Mutating a nanobody against a probable Fe(2+)-trafficking protein

The starting design was a nanobody modelled against a probable Fe(2+)-trafficking protein from Psittacicella, where it lay across a loop and a neighbouring helix. All structures and binding changes described here were computed predictions, not observations. Residues are numbered sequentially along each chain, not by an antibody convention.

Target sequence: MTRMVFCQYLNKEAPGLPAQFYPGEIGKRIFENISAEAWAIWLKKQTMLVNEHHYNLMNLEHRKILEQAMVDFLFNGKDVTVKGYVAPEKEEQEQEQGEGRFKAL

Starting nanobody: QVQLVESGGGLVQAGGSLRLSCAASGRTSSIDYMGWFRQAPGKERESVAAINLRLGLLHYADSVKGRFTISRDNSKNTVYLQMNSLKPEDTAVYYCAALSVEEGGTVSLKFYWGQGTQVTVSS

Predicted complex (target, then binder):
């Protein structure tokens, strides 16, 4: 009894995951939209990325980079190759980050 | 090919703690992920926590962050779920699951489920 999804990575109907293994809303998105085959391919790439870039998985920023790489690979059409993958930079952002005039408390 | 056996469930008062164990046997070297799911009566099964065994990378549902901790022993054949500050809403059957990536000629996934252990949190 194989659950079928339209896999956004493969762009076709394919067998999905039998359950939402990755917790949270991103995991729900994967469960609903990503095939078992695509997830397996991502798991191999994740391991290669960690090994090539020597990510420290106790580091929150490295975990965020890996999560973003997953989203880019599965959903955003990015080729997340082991060599040459450059984490998205925070090019927009730090100017507004912590210094917006917060109402007093 | 892989068997999962959960233990550690039971009845506990709100605010208490339990530690679940999941022992894997069989072809355990092929397991890439292990995790915990739960299913309350009348609700869908939901993912609670997962660990990438190759990397040690951990993931949690928002509803349990800060209260539950998934961990493994050094053999990587057993994972644990330490559940602290338990609430009545945590009452469910808790299932251990494992996922392996099979590379026989094409890449495919195999899923394995335990039979579940009941956790009941009284108010």
């Amino acid at each position: 009894m194989t659950r079928m999804v339209f896999c956004q990575y493969l762009n076709k109907e394919a067998p999905g995951l039998p359950a939402q293994f990755y917790p949270g809303e991103i995991g729900k998105r994967i469960f609903e939209n990503i095939s078992a085959e695509a997830w397996a391919i991502w798991l191999k790439k994740q391991t290669m990325l960690v090994n090539e870039h020597h990510y420290n998985l106790m580091n929150l920023e490295h975990r965020k980079i890996l999560e973003q790489a997953m989203v880019d690979f599965l959903f955003n059409g990015k080729d997340v190759t082991v060599k040459g993958y450059v984490a998205p930079e925070k090019e927009e952002q730090e100017q507004e980050q912590g210094e917006g005039r917060f109402k007093a408390l | 090919q892989v068997q999962l056996v959960e233990s550690g469930g039971g009845l506990v008062q709100a605010g208490g703690s339990l530690r679940l164990s999941c022992a894997a046997s069989g072809r355990t070297s092929s397991i890439d992920y292990m995790g915990w799911f739960r299913q309350a009566p009348g609700k869908e099964r939901e993912s609670v926590a997962a660990i990438n065994l190759r990397l040690g990378l951990l993931h949690y549902a928002d509803s349990v962050k800060g209260r539950f901790t998934i961990s493994r022993d050094n053999s990587k054949n057993t994972v644990y779920l330490q559940m602290n500050s338990l609430k009545p809403e945590d009452t469910a059957v808790y299932y251990c699951a494992a996922l392996s990536v099979e590379e026989g000629g094409t890449v495919s996934l195999k899923f394995y489920w335990g039979q579940g252990t009941q956790v009941t949190v009284s108010s």

Target Phe21, in the loop, was surrounded by binder Tyr33, Phe37, Ala50, Ala97, Leu99 and Phe111. The nanobody's CDR3 ran along the helix from target Ala36 to Lys44, where binder Glu103 formed a salt bridge, while CDR2 reached toward target Gln46, Leu57 and Arg63. Each design was compared with the parent sequence, the best found up to that point.

The first design carried L55F in CDR2, where leucine had rested against target Gln46, Thr47, Val50 and Leu57. Put simply, L55F was predicted to make the binder stick less tightly. Phenylalanine kept only Val50 and Leu57, and binder Asn52 lost its hydrogen bond to target Gln46. The rigid ring may have fitted this surface poorly.

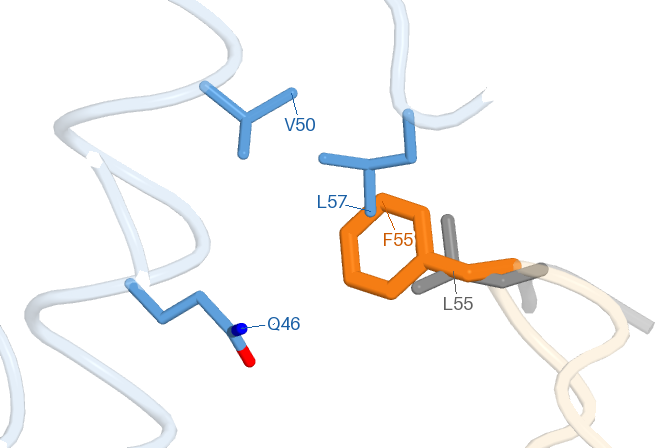
L55F near target Gln46, Val50 and Leu57, with the old binder overlaid on the new pose, the old side chain gray, the new one orange and target residues blue. Here and below, any dashes link polar atoms that lie close in one sampled model; a bond that most other predictions lack is treated as absent in the text.

L109I altered a CDR3 leucine that touched target Ala36, Trp39 and Ala40. For this variant, predicted binding remained about the same, and the parent was kept. Isoleucine reached only Ala36, and binder Phe111 lost target Leu17, so this patch apparently tolerated somewhat sparser packing.

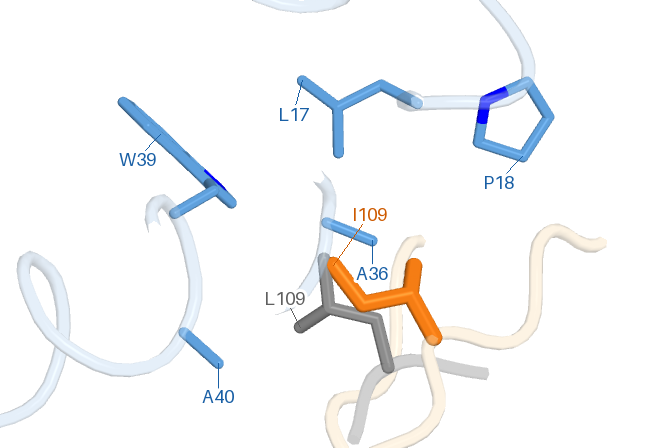
L109I with target Leu17, Pro18, Ala36, Trp39 and Ala40.

N52G and L55H together replaced the CDR2 asparagine bonded to target Gln46 and the leucine lying across Gln46, Thr47, Val50 and Leu57. In terms of predicted binding, the pair was inferior to the parent sequence. Glycine made no lasting contact, and histidine touched only Thr47 and Val50. Binder Tyr33 took over bonding to Gln46, but binder Ser47 lost its hydrogen bond to the backbone of target Gln20. A polar ring in place of leucine may have been costly, although the glycine could also have been responsible.

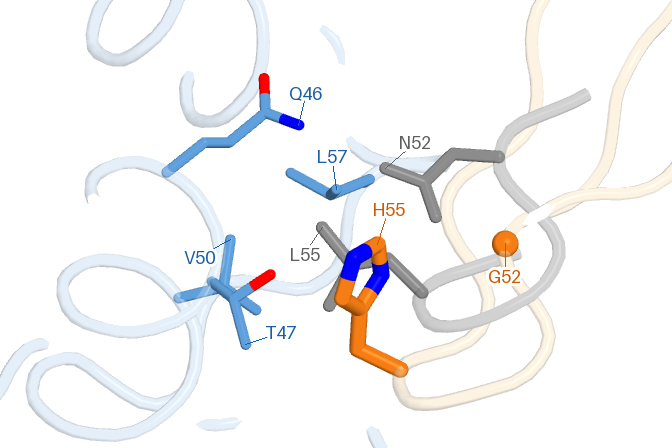
N52G and L55H with target Gln46, Thr47, Val50 and Leu57.

L55M changed the same leucine on its own. The binder with methionine was predicted to roughly match the parent, which stayed in place. The pose shifted, with methionine against target Leu57 and Arg63. Binder Arg54 gained a hydrogen bond to target Thr47, while binder Phe37 left target Gln20 and Phe21. A flexible hydrophobic chain seemed easier to accommodate here than a ring.

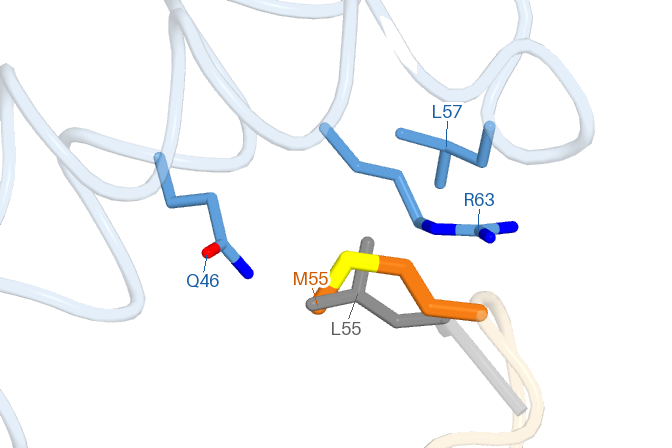
L55M near target Gln46, Leu57 and Arg63, with the old binder overlaid on the new pose.

The next design combined L57S and L99I. Binder Leu57 in CDR2 had touched the target's own Leu57 and Arg63, and Leu99 in CDR3 had touched Phe21. With both mutations, the binder was expected to grip worse. It could not be placed reliably on the target. Serine's smaller, polar side chain offered a plausible explanation, but neither mutation was tested alone.

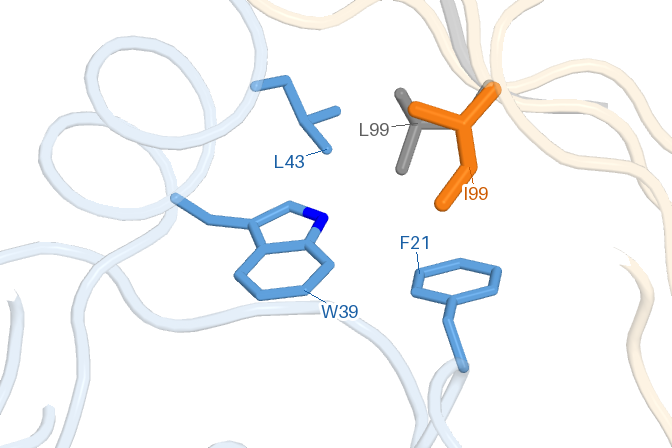
L99I with target Phe21, Trp39 and Leu43.

F111D replaced the CDR3 ring that lay against target Leu17, Pro18 and Phe21. The modelled binder stuck far less tightly, and no dependable pose emerged. Aspartate presumably both removed a broad packing surface and brought a charge, which is costly to strip of water, against nonpolar residues.

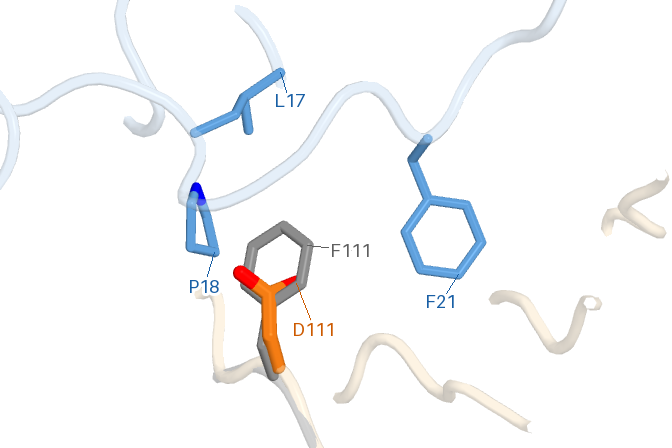
F111D near target Leu17, Pro18 and Phe21, with the variant overlaid on the earlier pose.

V101G removed a CDR3 side chain that touched target Ala40 and Leu43. Predicted binding deteriorated, and the pose was again uncertain. Glycine probably left the helix face uncovered and may also have loosened CDR3.

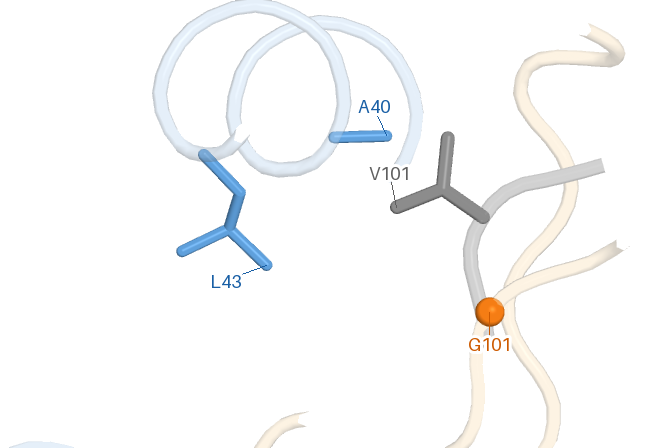
V101G with target Ala40 and Leu43.

N52S and F111Y were introduced together, changing the asparagine bonded to target Gln46 and the phenylalanine on Leu17, Pro18 and Phe21. The pair made the binder superior in predicted binding, and it became the parent sequence. In a shifted pose, serine had no persistent contact and tyrosine touched only Pro18. Binder Asp32 gained target Leu43, binder Leu57 gained Tyr22, and the backbone of binder Leu55 formed a hydrogen bond to Arg63, while binder Phe37 left Gln20 and Phe21. The benefit may have come from this reseating, and could not be assigned to either mutation.

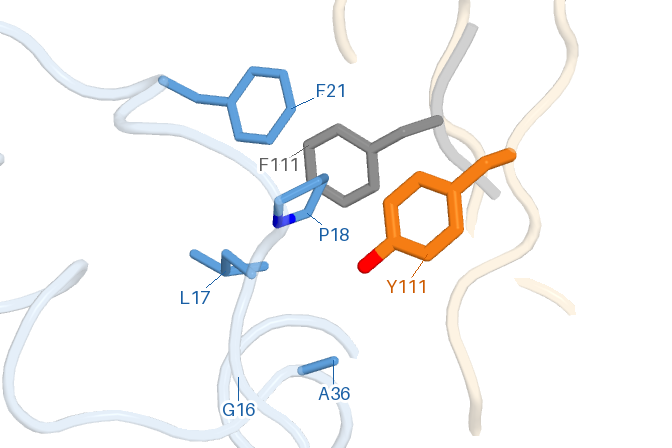
F111Y with target Gly16, Leu17, Pro18, Phe21 and Ala36.

G104K changed a CDR3 glycine with no stable target contact. This binder was predicted to outbind its parent and was carried forward. Lysine made no stable contact either, and neighbouring Glu103 stopped packing against target Lys44 while keeping the salt bridge. The contacts did not explain the gain, though replacing glycine might have restrained the loop.

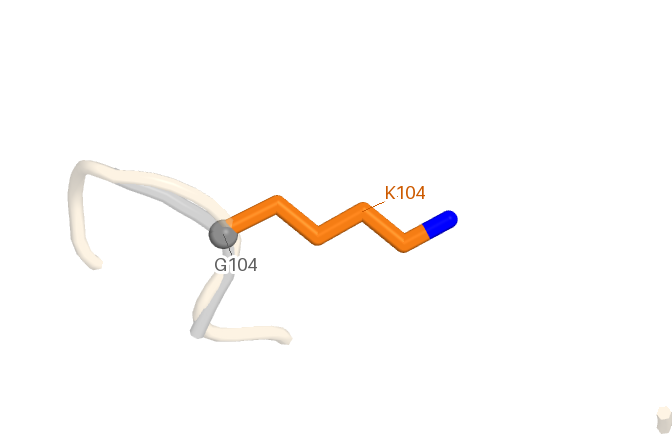
G104K, with no target residue near enough to be drawn.

H59T replaced a CDR2 histidine that touched target Gln20 and Pro23. With threonine, the modelled binder gripped worse. Yet the new residue hydrogen-bonded to the Gln20 backbone and lay against the whole stretch from Gln20 to Pro23. These added contacts did not account for the decline, a reminder that touching more residues need not mean a better fit.

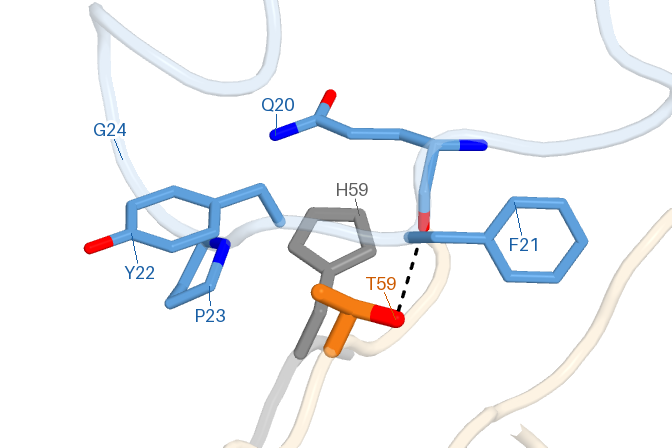
H59T with target Gln20, Phe21, Tyr22, Pro23 and Gly24.

D32M and V107S changed a CDR1 aspartate on target Leu43 and a CDR3 valine on Ala40 and Ile41. Together they were predicted to make the binder stick less tightly. Both new residues kept those partners, but binder Glu103 lost its salt bridge to target Lys44, against which binder Val101 now packed. That loss, or a polar serine facing nonpolar residues, could have contributed.

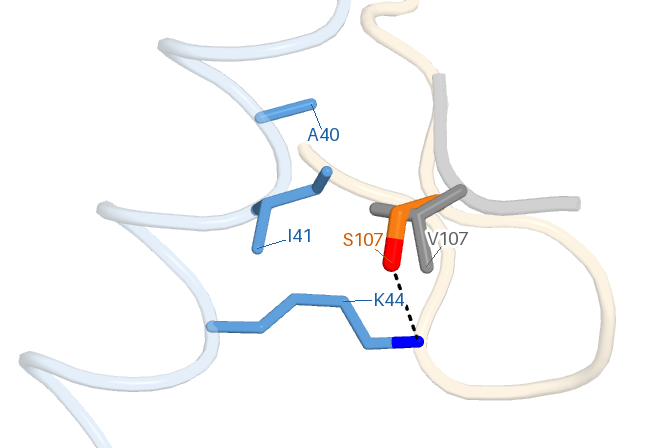
V107S with target Ala40, Ile41 and Lys44.

M34L altered a CDR1 methionine without lasting target contact, and the accompanying Y111F removed the hydroxyl from the tyrosine on target Pro18. For this variant, predicted binding deteriorated sharply. Leucine only grazed target Phe21, while phenylalanine touched Pro18, Ala19 and Phe21. The pose moved, taking binder Leu57 off target Tyr22 and Pro23, and binder His59 off Gln20. Tyrosine may have supported the parent's arrangement, although M34L could also have disturbed it.

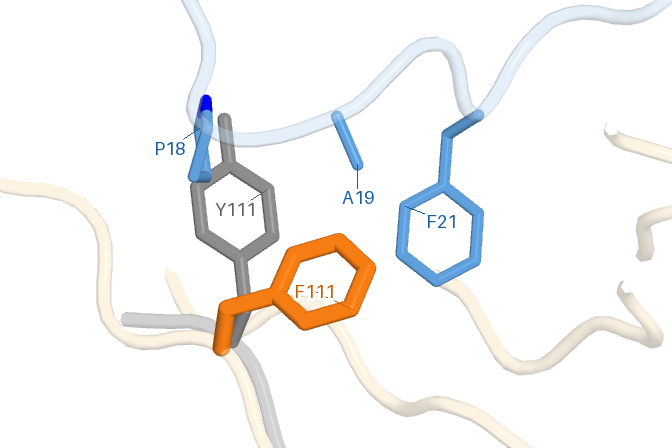
Y111F near target Pro18, Ala19 and Phe21, with the old binder overlaid on the new pose.

L99V shortened the CDR3 leucine resting on target Phe21. In predicted binding, the result was on par with the parent sequence and was not adopted. Valine still reached Phe21, suggesting that a smaller aliphatic group sufficed.

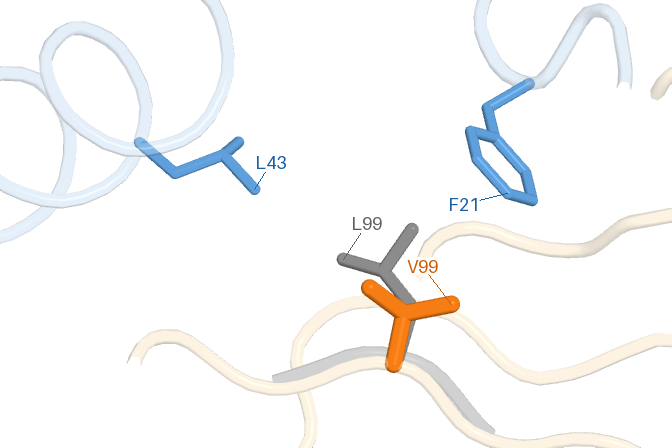
L99V with target Phe21 and Leu43.

V101I was paired with Y111F, altering the valine on target Leu43 and the tyrosine on Pro18. This binder was predicted to fall far short of its parent. The pose shifted, with isoleucine on Ala40 and Leu43 and phenylalanine on Pro18 and Phe21. A second large decline involving Y111F strengthened the case for tyrosine, though again another mutation was present.

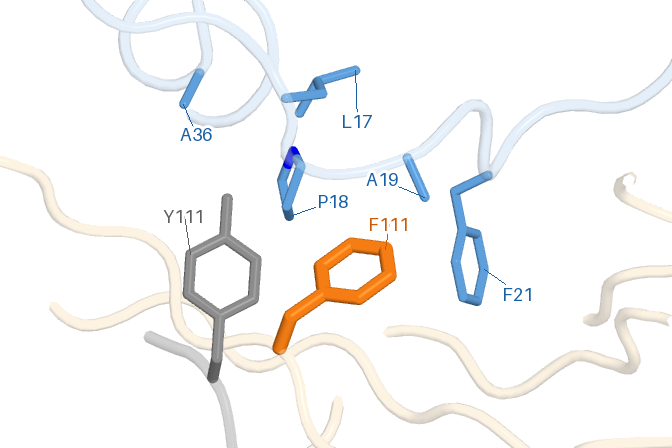
Y111F with target Leu17, Pro18, Ala19, Phe21 and Ala36.

D32Y and L99F put aromatic rings in place of the aspartate on target Leu43 and the leucine on Phe21. With these mutations, the binder was expected to grip worse. Tyrosine kept Leu43 and hydrogen-bonded to Thr47, and phenylalanine added Pro18. However, binder Ala50 lost target Phe21 and binder His59 lost Pro23, so the added bulk may have displaced CDR2 from the loop.

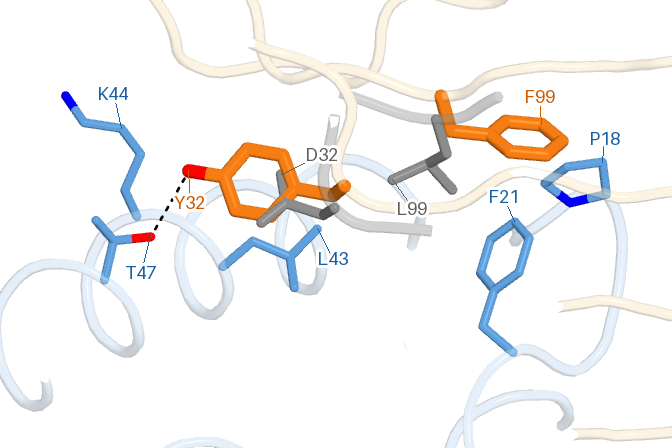
D32Y and L99F with target Pro18, Phe21, Leu43, Lys44 and Thr47.

G35I and R54S changed a CDR1 glycine without consistent contact and a CDR2 arginine that only brushed target Gln46, Thr47, Asn51 and Leu57. The pair was predicted to make the binder stick more tightly, and this design became the parent. Isoleucine settled against target Phe21, binder Phe37 moved from Ala19 back to Phe21, and serine hydrogen-bonded to Gln46. Fuller enclosure of the ring and a short, well-placed polar group were both plausible contributors.

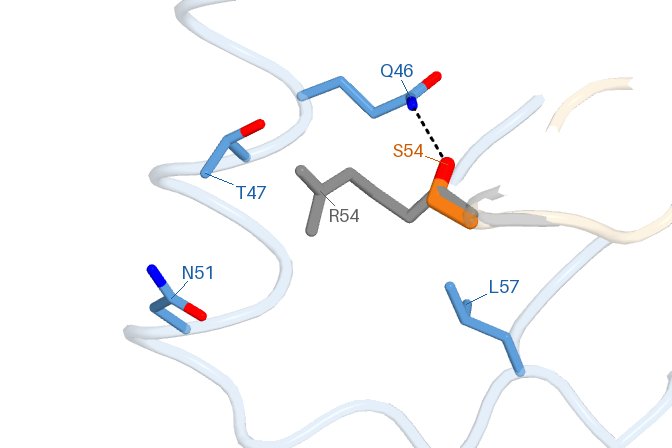
R54S with target Gln46, Thr47, Asn51 and Leu57.

D32H replaced the CDR1 aspartate beside target Leu43. Predicted binding was essentially unchanged, and the parent was retained. Histidine kept the same contact, suggesting that a negative charge was not required there.

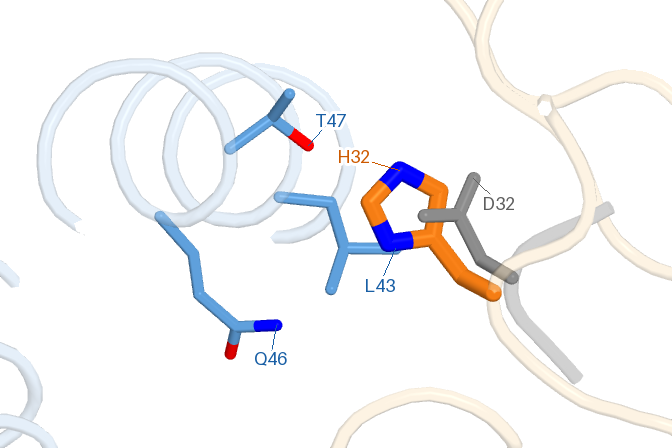
D32H with target Leu43, Gln46 and Thr47.

I31L and V101I changed a CDR1 isoleucine with no sustained contact and the CDR3 valine on target Leu43. In terms of predicted binding, this design was inferior to its parent. Leu31 also stayed clear of the target. Ile101 spread across target Ala40, Leu43 and Lys44, while binder Phe37 lost Phe21. The larger side chain may have nudged the binder off the loop, though an effect of I31L could not be excluded.

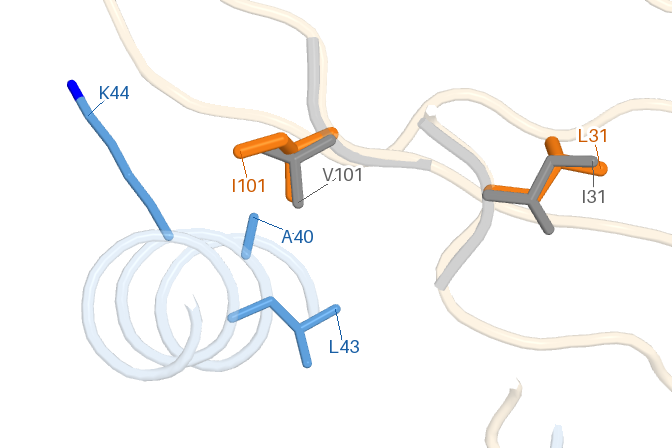
I31L and V101I with target Ala40, Leu43 and Lys44.

The best design overall carried G35I, N52S, R54S, G104K and F111Y. Its predicted binding was far better than that of the starting nanobody, and its interface was modelled with confidence.

Final nanobody: QVQLVESGGGLVQAGGSLRLSCAASGRTSSIDYMIWFRQAPGKERESVAAISLSLGLLHYADSVKGRFTISRDNSKNTVYLQMNSLKPEDTAVYYCAALSVEEKGTVSLKYYWGQGTQVTVSS

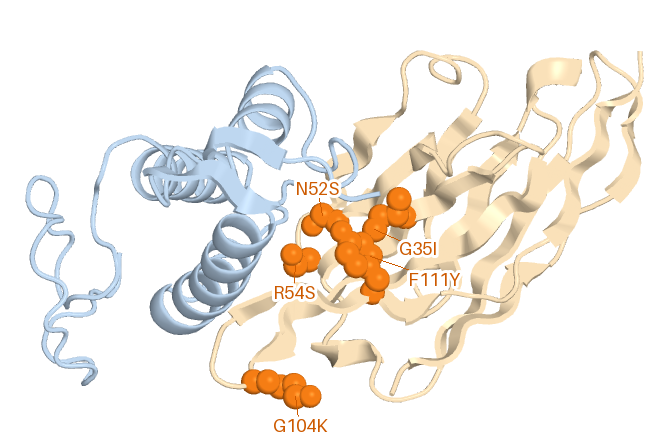
The final complex, with the target pale blue, the binder pale orange and side chains differing from the start as orange spheres.

The predictions favored a binder that enclosed target Phe21 with nonpolar surfaces, supplied by Tyr33, Ile35, Phe37, Ala50 and Leu99, with valine tolerated at position 99. On the same target loop, they favored binder Tyr111 against Pro18, Leu57 against Tyr22 and Pro23, and His59 against Gln20 and Pro23. The helix was best met by modest aliphatic side chains at binder positions 101, 107 and 109, with Glu103 paired to target Lys44. In CDR2, the preferred arrangement had Ser54 bonded to target Gln46 and a flexible hydrophobic residue at position 55. Away from direct contact, lysine was preferred to glycine at position 104.

The predictions argued against aspartate at binder position 111, glycine at 101, phenylalanine at 55 and threonine at 59. Paired mutations also cast doubt on returning Tyr111 to phenylalanine, enlarging Val101, and placing serine at 57 or 107. Throughout, they favored side chains that suited the fit of the whole binder over those that simply touched more of the target.